# Side-chain swaps in a minibinder against a VapC toxin

The target was a bacterial VapC family toxin, the toxic component of a type II toxin-antitoxin system. The binding site was a mostly helical surface, with hydrophobic side chains bordered by polar and charged ones.

Target sequence: MRLLLDTHVYLWVRADSDRLPLRFREAIADPRNMKFISSLSTAEIAVKRAVGKLDFDGPMHRPLVELGFDELSFSHEHARVLDSLPLKHRDPFDRMLIAQAIAEGLTLVTVDAKFSQYDVSLLPSV

The starting binder, 67 residues in three helices: SKEDEAINLALRVALGAYKALKGKSEEEVKAAVRKLFEENRDYFDRLEDPGVTEFLALQFVTAIFDQ

The target's helices contributed a stretch from Ser39 to Val51, along with His76, Ala79, Leu82, Pro92, Phe93 and Met96, while its loops supplied Ser73, Phe74, Ser75 and Arg90. The binder faced this surface mainly with its first and third helices. All structures and binding changes here were computed, not measured. Each design was compared with the working design, the best one up to that point.

## Serine in place of Asp4, phenylalanine in place of Ile7

Serine in place of Asp4 and phenylalanine in place of Ile7 together made the binder stickier toward the target in the prediction. On the binder's first helix, Asp4 had hydrogen-bonded to target Ser39 and Ser73 but sat near the like charge of Glu71; the serine only grazed Ser73. Binder Ile7 had rested against target Ser39 and Phe74, and the phenylalanine kept these while reaching Leu40 and Ala43.

Among the accompanying shifts, binder Ser1 lost its hydrogen bond to target Ser73, binder Glu3 gained one to the backbone of target His76, and binder Leu15 met target Val47. Fuller packing, relief of repulsion or both could account for the gain. Both swaps entered the working design.

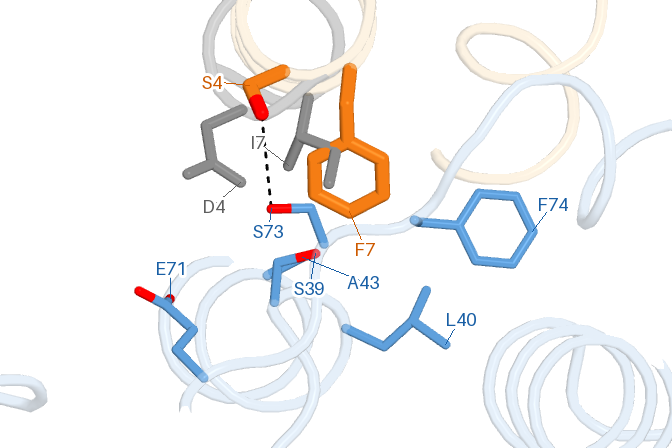
Serine in place of Asp4 and phenylalanine in place of Ile7, with old side chains gray, new ones orange, and target Ser39, Leu40, Ala43, Glu71, Ser73 and Phe74 blue. Throughout, dashed lines are the polar contacts of just the one model drawn; only those that persist from model to model count as bonds in the text.

## Valine in place of Ile64 and of Gln67

My read on valine in place of both Ile64 and Gln67 was a probable loss in predicted affinity. At the end of the binder's third helix, Val64 still touched target Val47. Binder Val67 stayed against target Val47 and Val51, but traded glutamine's hydrogen bond to Lys48 for packing there and a backbone hydrogen bond to Lys53. That trade or the smaller side chain at 64 may have been the cost, and neither swap was kept.

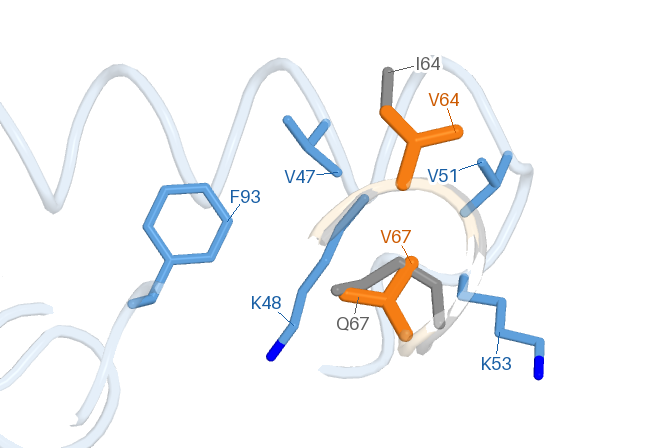
Valine in place of Ile64 and of Gln67, with target Val47, Lys48, Val51 and Lys53.

## Methionine in place of Phe60

Bearing methionine in place of Phe60, the binder was predicted to bind far less strongly. From the third helix, the phenylalanine had nestled against target Ala43, Phe93 and Met96, whereas methionine made no lasting contact. A flexible chain, though hydrophobic, apparently could not stand in for the flat ring, so Phe60 stayed.

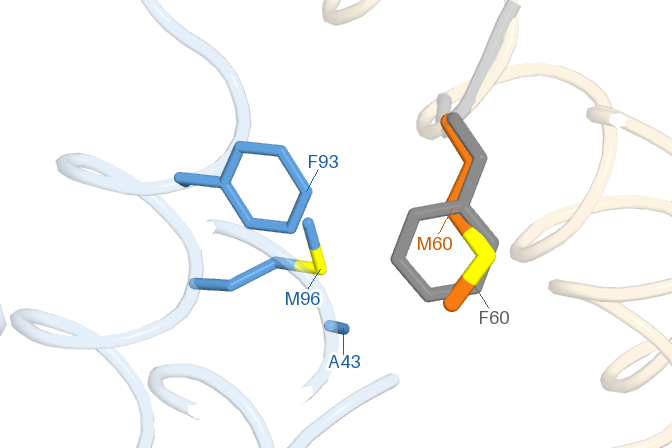
Methionine in place of Phe60, with target Ala43, Phe93 and Met96.

## Leucine in place of Ile64

The computed effect of leucine in place of Ile64 was strongly negative. The binder's isoleucine had leaned on target Val47; with leucine, the binder could not be placed reliably on the target. These side chains differ only in where they branch, and the contacts did not explain so large a penalty. The swap was dropped.

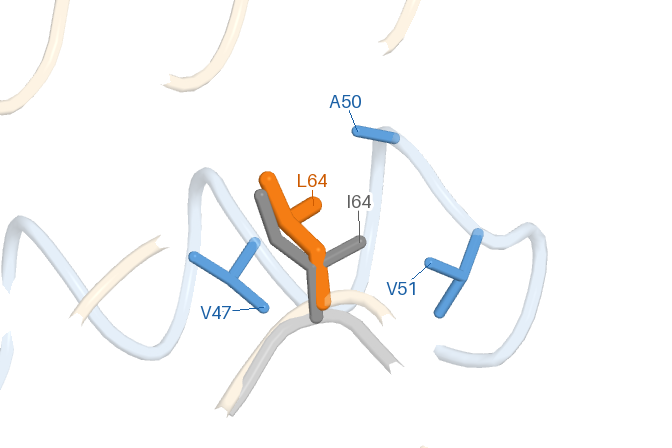
Leucine in place of Ile64, with target Val47, Ala50 and Val51.

## Tyrosine in place of Phe7

Against the working design, the predicted outcome for tyrosine in place of Phe7 was a large loss. The binder's phenylalanine had lain among target Ser39, Leu40, Ala43 and Phe74, and the variant gave no trustworthy complex. I suspect the added hydroxyl lacked room or a hydrogen-bond partner in that largely nonpolar patch. Phe7 remained.

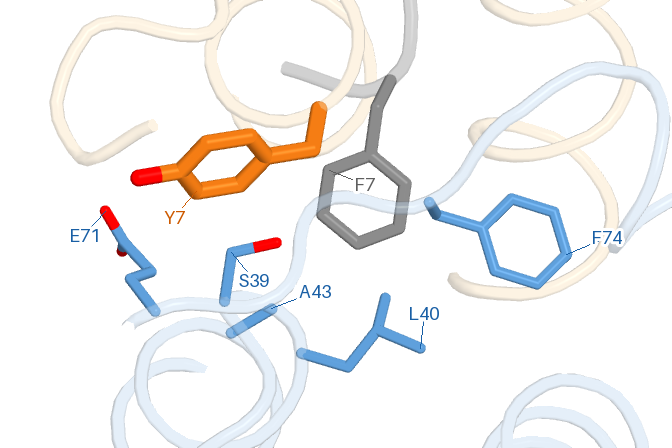
Tyrosine in place of Phe7, with target Ser39, Leu40, Ala43 and Phe74.

## Asparagine in place of Leu15, leucine in place of Phe60

Asparagine in place of Leu15 and leucine in place of Phe60 left the modelled binder far less sticky. Binder Leu15, on the first helix, had covered target Val47, and binder Phe60 had met target Ala43, Phe93 and Met96. No convincing arrangement emerged afterward. One swap made a hydrophobic contact polar and the other removed a ring, so either could have been responsible. Both were discarded.

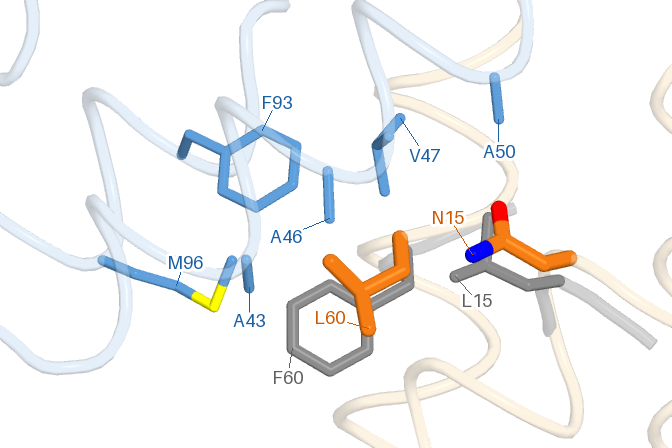
Asparagine in place of Leu15 and leucine in place of Phe60, with target Ala43, Val47, Phe93 and Met96.

## Glutamine in place of Glu3, glutamate in place of Ala63

I read glutamine in place of Glu3 with glutamate in place of Ala63 as a steep fall in expected affinity. Binder Glu3 had touched target Ser75 and His76, hydrogen-bonding to the latter's backbone, while binder Ala63 had fitted against target Pro92 and Phe93. The variant's position on the target was uncertain. Forcing a carboxylate into a methyl group's space seemed the likelier problem, but the swaps were never separated, and neither was retained.

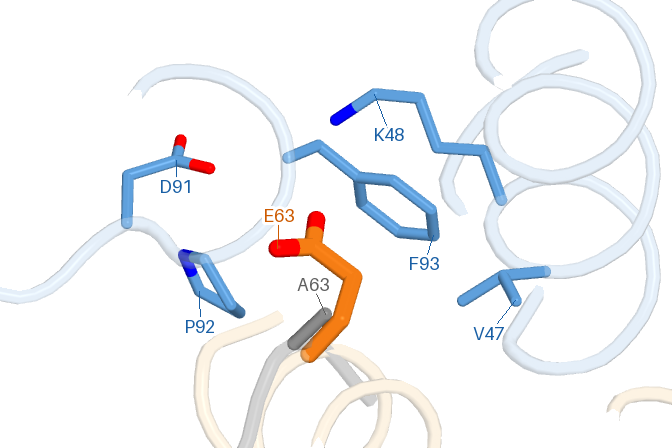
Glutamate in place of Ala63, with target Asp91, Pro92 and Phe93.

## Methionine in place of Tyr18

With methionine in place of Tyr18, the binder was expected to hold the target much more weakly. The tyrosine, late in the first helix, had lain against target Val51, and without it no dependable binding mode appeared. Its broad ring may have covered that edge of the site or steadied the binder's own fold. Tyr18 stayed.

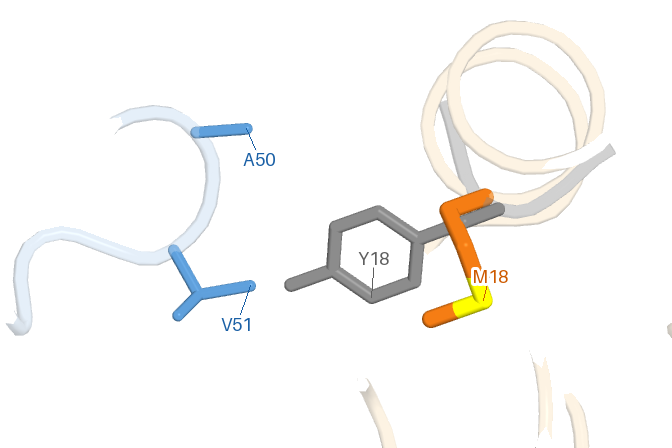
Methionine in place of Tyr18, with target Ala50 and Val51.

## Tyrosine in place of Leu56

Tyrosine in place of Leu56 had a sharply negative effect on predicted binding. This third-helix leucine had pressed on target Phe74. Tyrosine kept that contact, reached target Ala79 and hydrogen-bonded to the backbone of Ser75, while binder Thr62 picked up target Arg90. These added contacts did not explain the loss, though a bulky, partly polar ring may have been costly to bury. The leucine was kept.

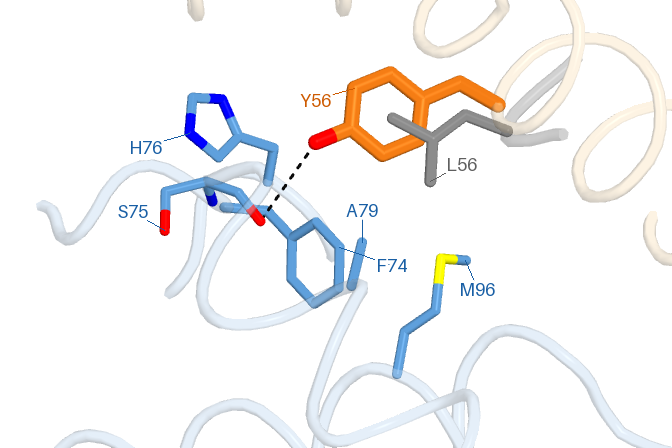
Tyrosine in place of Leu56, with target Phe74, Ser75 and Ala79.

## Arginine in place of Gln59, valine in place of Ile64

Relative to the working design, arginine in place of Gln59 with valine in place of Ile64 came out as a heavy computed loss. Binder Gln59 had only brushed target Pro92 and Arg95, and binder Ile64 had contacted target Val47. The variant could not be positioned with confidence. Repulsion between the new arginine and target Arg95 was plausible, but the valine may have contributed too. Both were set aside.

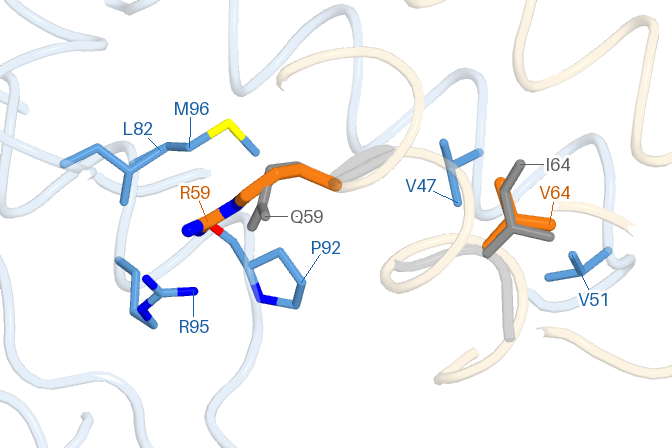
Arginine in place of Gln59 and valine in place of Ile64, laid onto the earlier design's pose, with target Val47, Pro92, Arg95 and Met96.

## Phenylalanine in place of Glu3, tyrosine in place of Phe60

Phenylalanine in place of Glu3 and tyrosine in place of Phe60 rendered the binder much less sticky in the prediction. No reliable complex remained to inspect. The first swap removed the glutamate that had bonded to the backbone of target His76, and the second added a hydroxyl to a ring that had faced nonpolar target Ala43, Phe93 and Met96. Either could have hurt, and the working design stood.

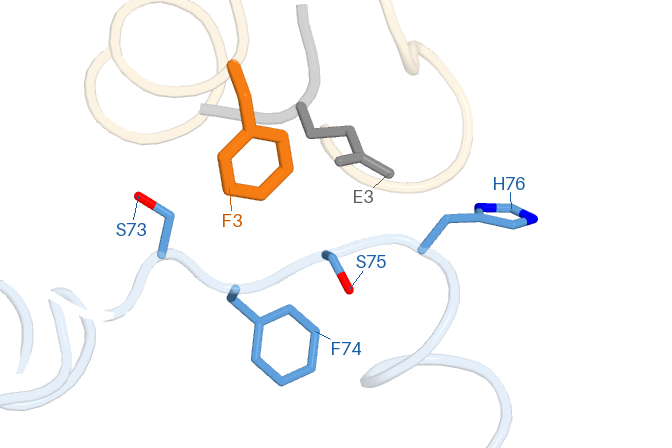
Phenylalanine in place of Glu3, with target Ser73, Phe74, Ser75 and His76.

## Arginine in place of Asp49

My read on arginine in place of Asp49 was a probable gain in predicted affinity. From the loop before the binder's third helix, aspartate had scarcely reached target His76, whereas arginine lay against it. The longer side chain also brought its positive charge near target Arg80, so I inferred that better packing outweighed some repulsion. Arg49 joined the working design.

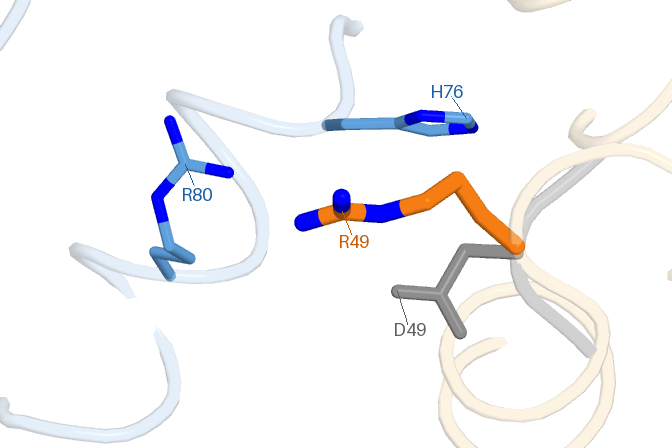
Arginine in place of Asp49, with target His76 and Arg80.

## Proline in place of Phe55

Carrying proline in place of Phe55, the binder was computed to bind far more weakly. The phenylalanine had rested on target Leu82 and Asp83. Proline held no stable contact, and binder Glu48 and Arg49 also lost touch with target His76. Besides removing the ring, proline lacks a backbone amide hydrogen and may have distorted the third helix. It was not adopted.

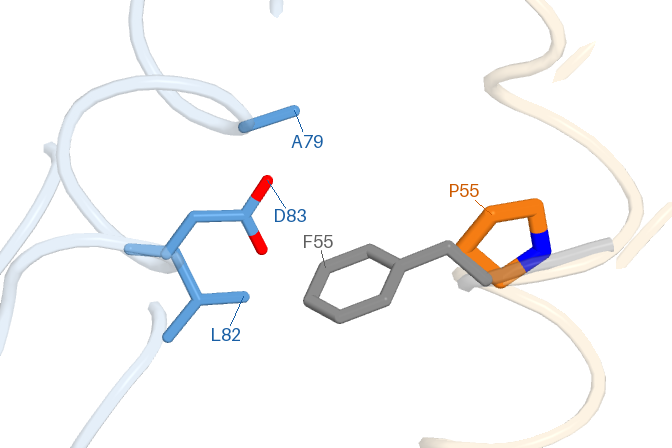
Proline in place of Phe55, with target Ala79, Leu82 and Asp83.

## Asparagine in place of Phe55, leucine in place of Ile64

The modelled effect of asparagine in place of Phe55 with leucine in place of Ile64 was negative. The asparagine gave up target Leu82 and only skimmed Asp83. The new leucine still met target Val47, although binder Leu15 no longer did. Lost hydrophobic contact was a reasonable explanation. Curiously, the penalty was milder than for Leu64 alone in the earlier working design, so leucine there did not always prevent a defined complex. Neither swap went forward.

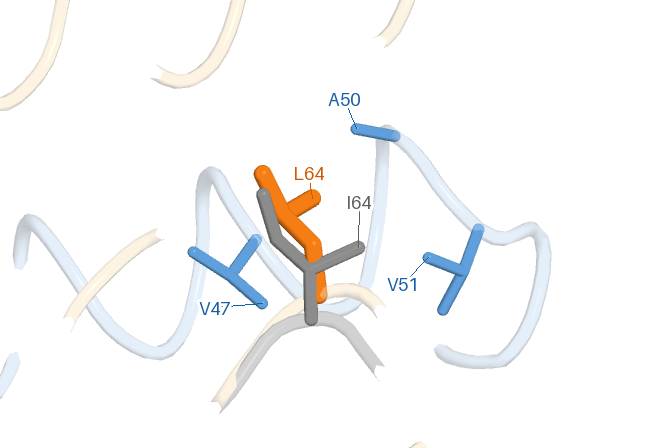
Leucine in place of Ile64, with target Val47, Ala50 and Val51.

## Histidine in place of Leu56

Set beside the working design, histidine in place of Leu56 gave a large predicted loss. The binder's leucine had sat against target Phe74, and the histidine variant found no convincing placement. Together with the tyrosine result, this suggested that the position suited an aliphatic side chain better than a ring carrying polar atoms. Leu56 remained.

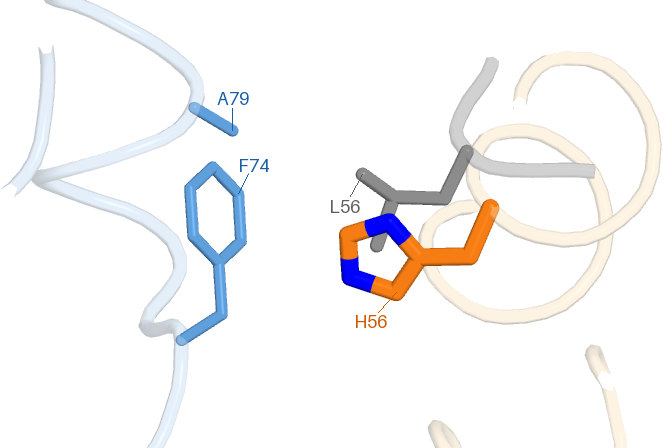
Histidine in place of Leu56, with target Phe74 and Ala79.

## Tryptophan in place of Phe60

Tryptophan in place of Phe60 made the modelled binder far less sticky. The larger ring kept target Ala43, Phe93 and Met96 and added Leu40. Elsewhere, binder Glu3 lost its hydrogen bond to the backbone of target His76, and binder Asp66 no longer sat near the like charge of target Asp91. These mixed changes did not clearly explain the drop, though the extra bulk may have shifted the binder's seating. Phenylalanine was retained.

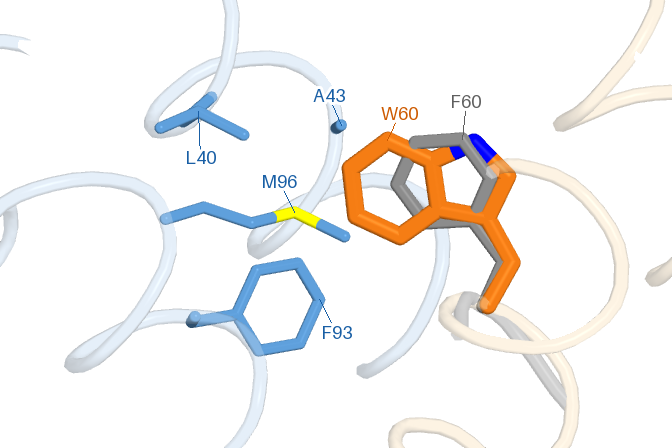
Tryptophan in place of Phe60, with target Leu40, Ala43, Phe93 and Met96.

## Isoleucine in place of Tyr18

I read isoleucine in place of Tyr18 as a major loss in computed affinity. The binder's ring had covered target Val51, and the variant yielded no credible complex. As with methionine, hydrophobic character alone seemed insufficient, although neither design showed whether the ring or its hydroxyl mattered more. The tyrosine stayed.

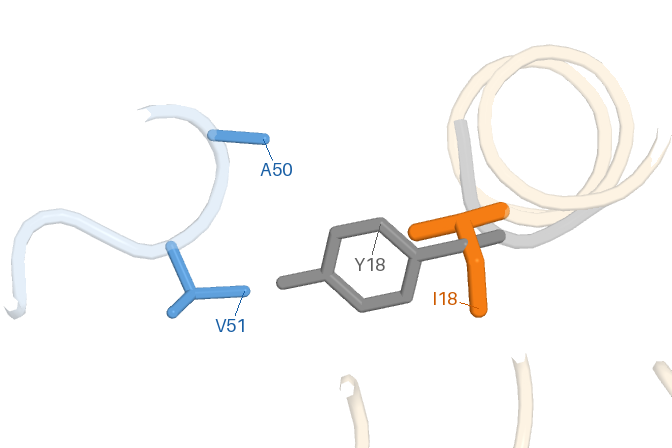
Isoleucine in place of Tyr18, with target Ala50 and Val51.

## Phenylalanine in place of Val52

Bearing phenylalanine in place of Val52, the binder was predicted to bind more strongly. Early in the third helix, valine had reached only target His76. The ring spread across target Phe74, Ser75, His76 and Ala79, and binder Phe55 gained contact with target Ala79 as well. The larger side chain probably filled space that valine had left open. Phe52 became part of the working design.

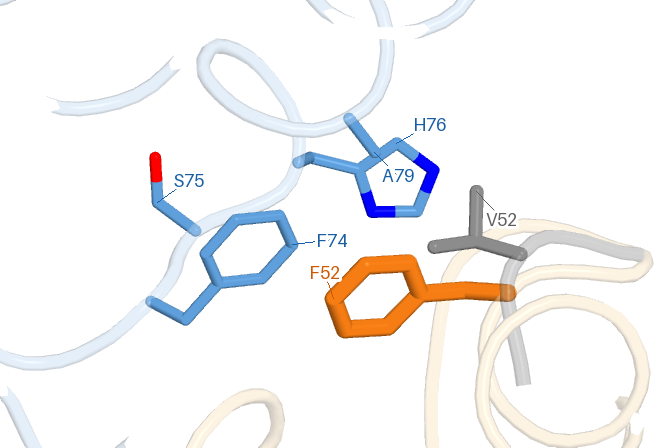
Phenylalanine in place of Val52, with target Phe74, Ser75, His76 and Ala79.

## Glutamate in place of Ala6

The effect of glutamate in place of Ala6 on predicted binding was negative. This first-helix alanine had made no consistent target contact. Glutamate formed a hydrogen bond to target His76, but binder Phe55 lost its contact with target Ala79. The new bond may not have repaid the lost packing and the cost of stripping water from a carboxylate. Alanine was kept.

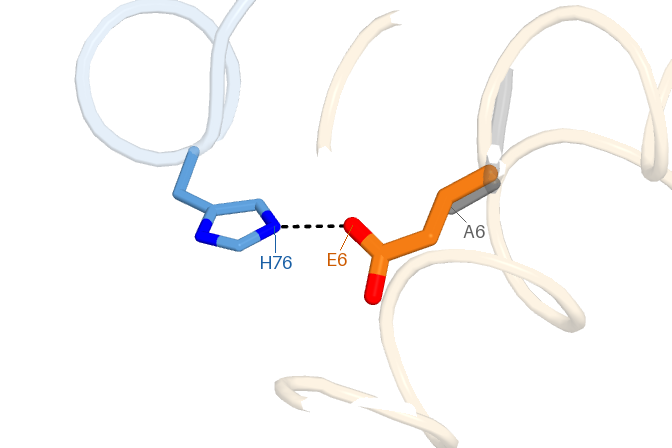
Glutamate in place of Ala6, with target His76.

## The final design and what the target wants

The best design combined serine in place of Asp4, phenylalanine in place of Ile7, arginine in place of Asp49 and phenylalanine in place of Val52. It was predicted to bind far better than the start, with a confidently modelled interface.

Final sequence: SKESEAFNLALRVALGAYKALKGKSEEEVKAAVRKLFEENRDYFDRLERPGFTEFLALQFVTAIFDQ

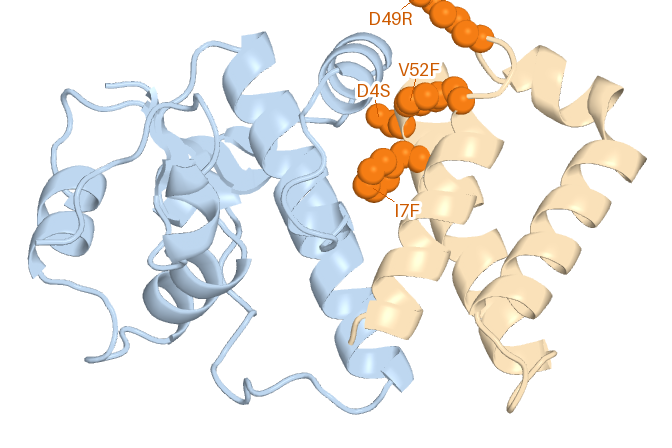
The whole final complex, with the target pale blue, the binder pale orange and the side chains that differ from the start as orange spheres.

The predictions favored a closely fitted hydrophobic face. On the binder, that meant phenylalanine at 7 against target Leu40, Ala43 and Phe74, accompanied by serine at binder position 4; phenylalanine at 52 over target Phe74 to Ala79; and phenylalanine at 60 against target Ala43, Phe93 and Met96. They also favored keeping binder Leu56 on target Phe74, binder Phe55 on target Leu82, binder Ile64 on target Val47 and binder Tyr18 on target Val51.

At the rim, arginine was preferred to aspartate at binder position 49, beside target His76. The final model also held salt bridges from binder Glu26 and Asp66 to target Arg90, which no swap tested. Binder Glu3, Leu15, Gln59, Ala63 and Gln67 were changed only in paired swaps, so the case for keeping each was less direct.

The predictions argued against a hydroxyl on the binder's ring at 7, methionine or tryptophan at 60, polar rings at 56, methionine or isoleucine at 18, and proline at 55. Extra contacts alone did not ensure a predicted gain: a larger side chain helped at 52 but hurt at 56 and 60, where the existing ones appeared to fit already.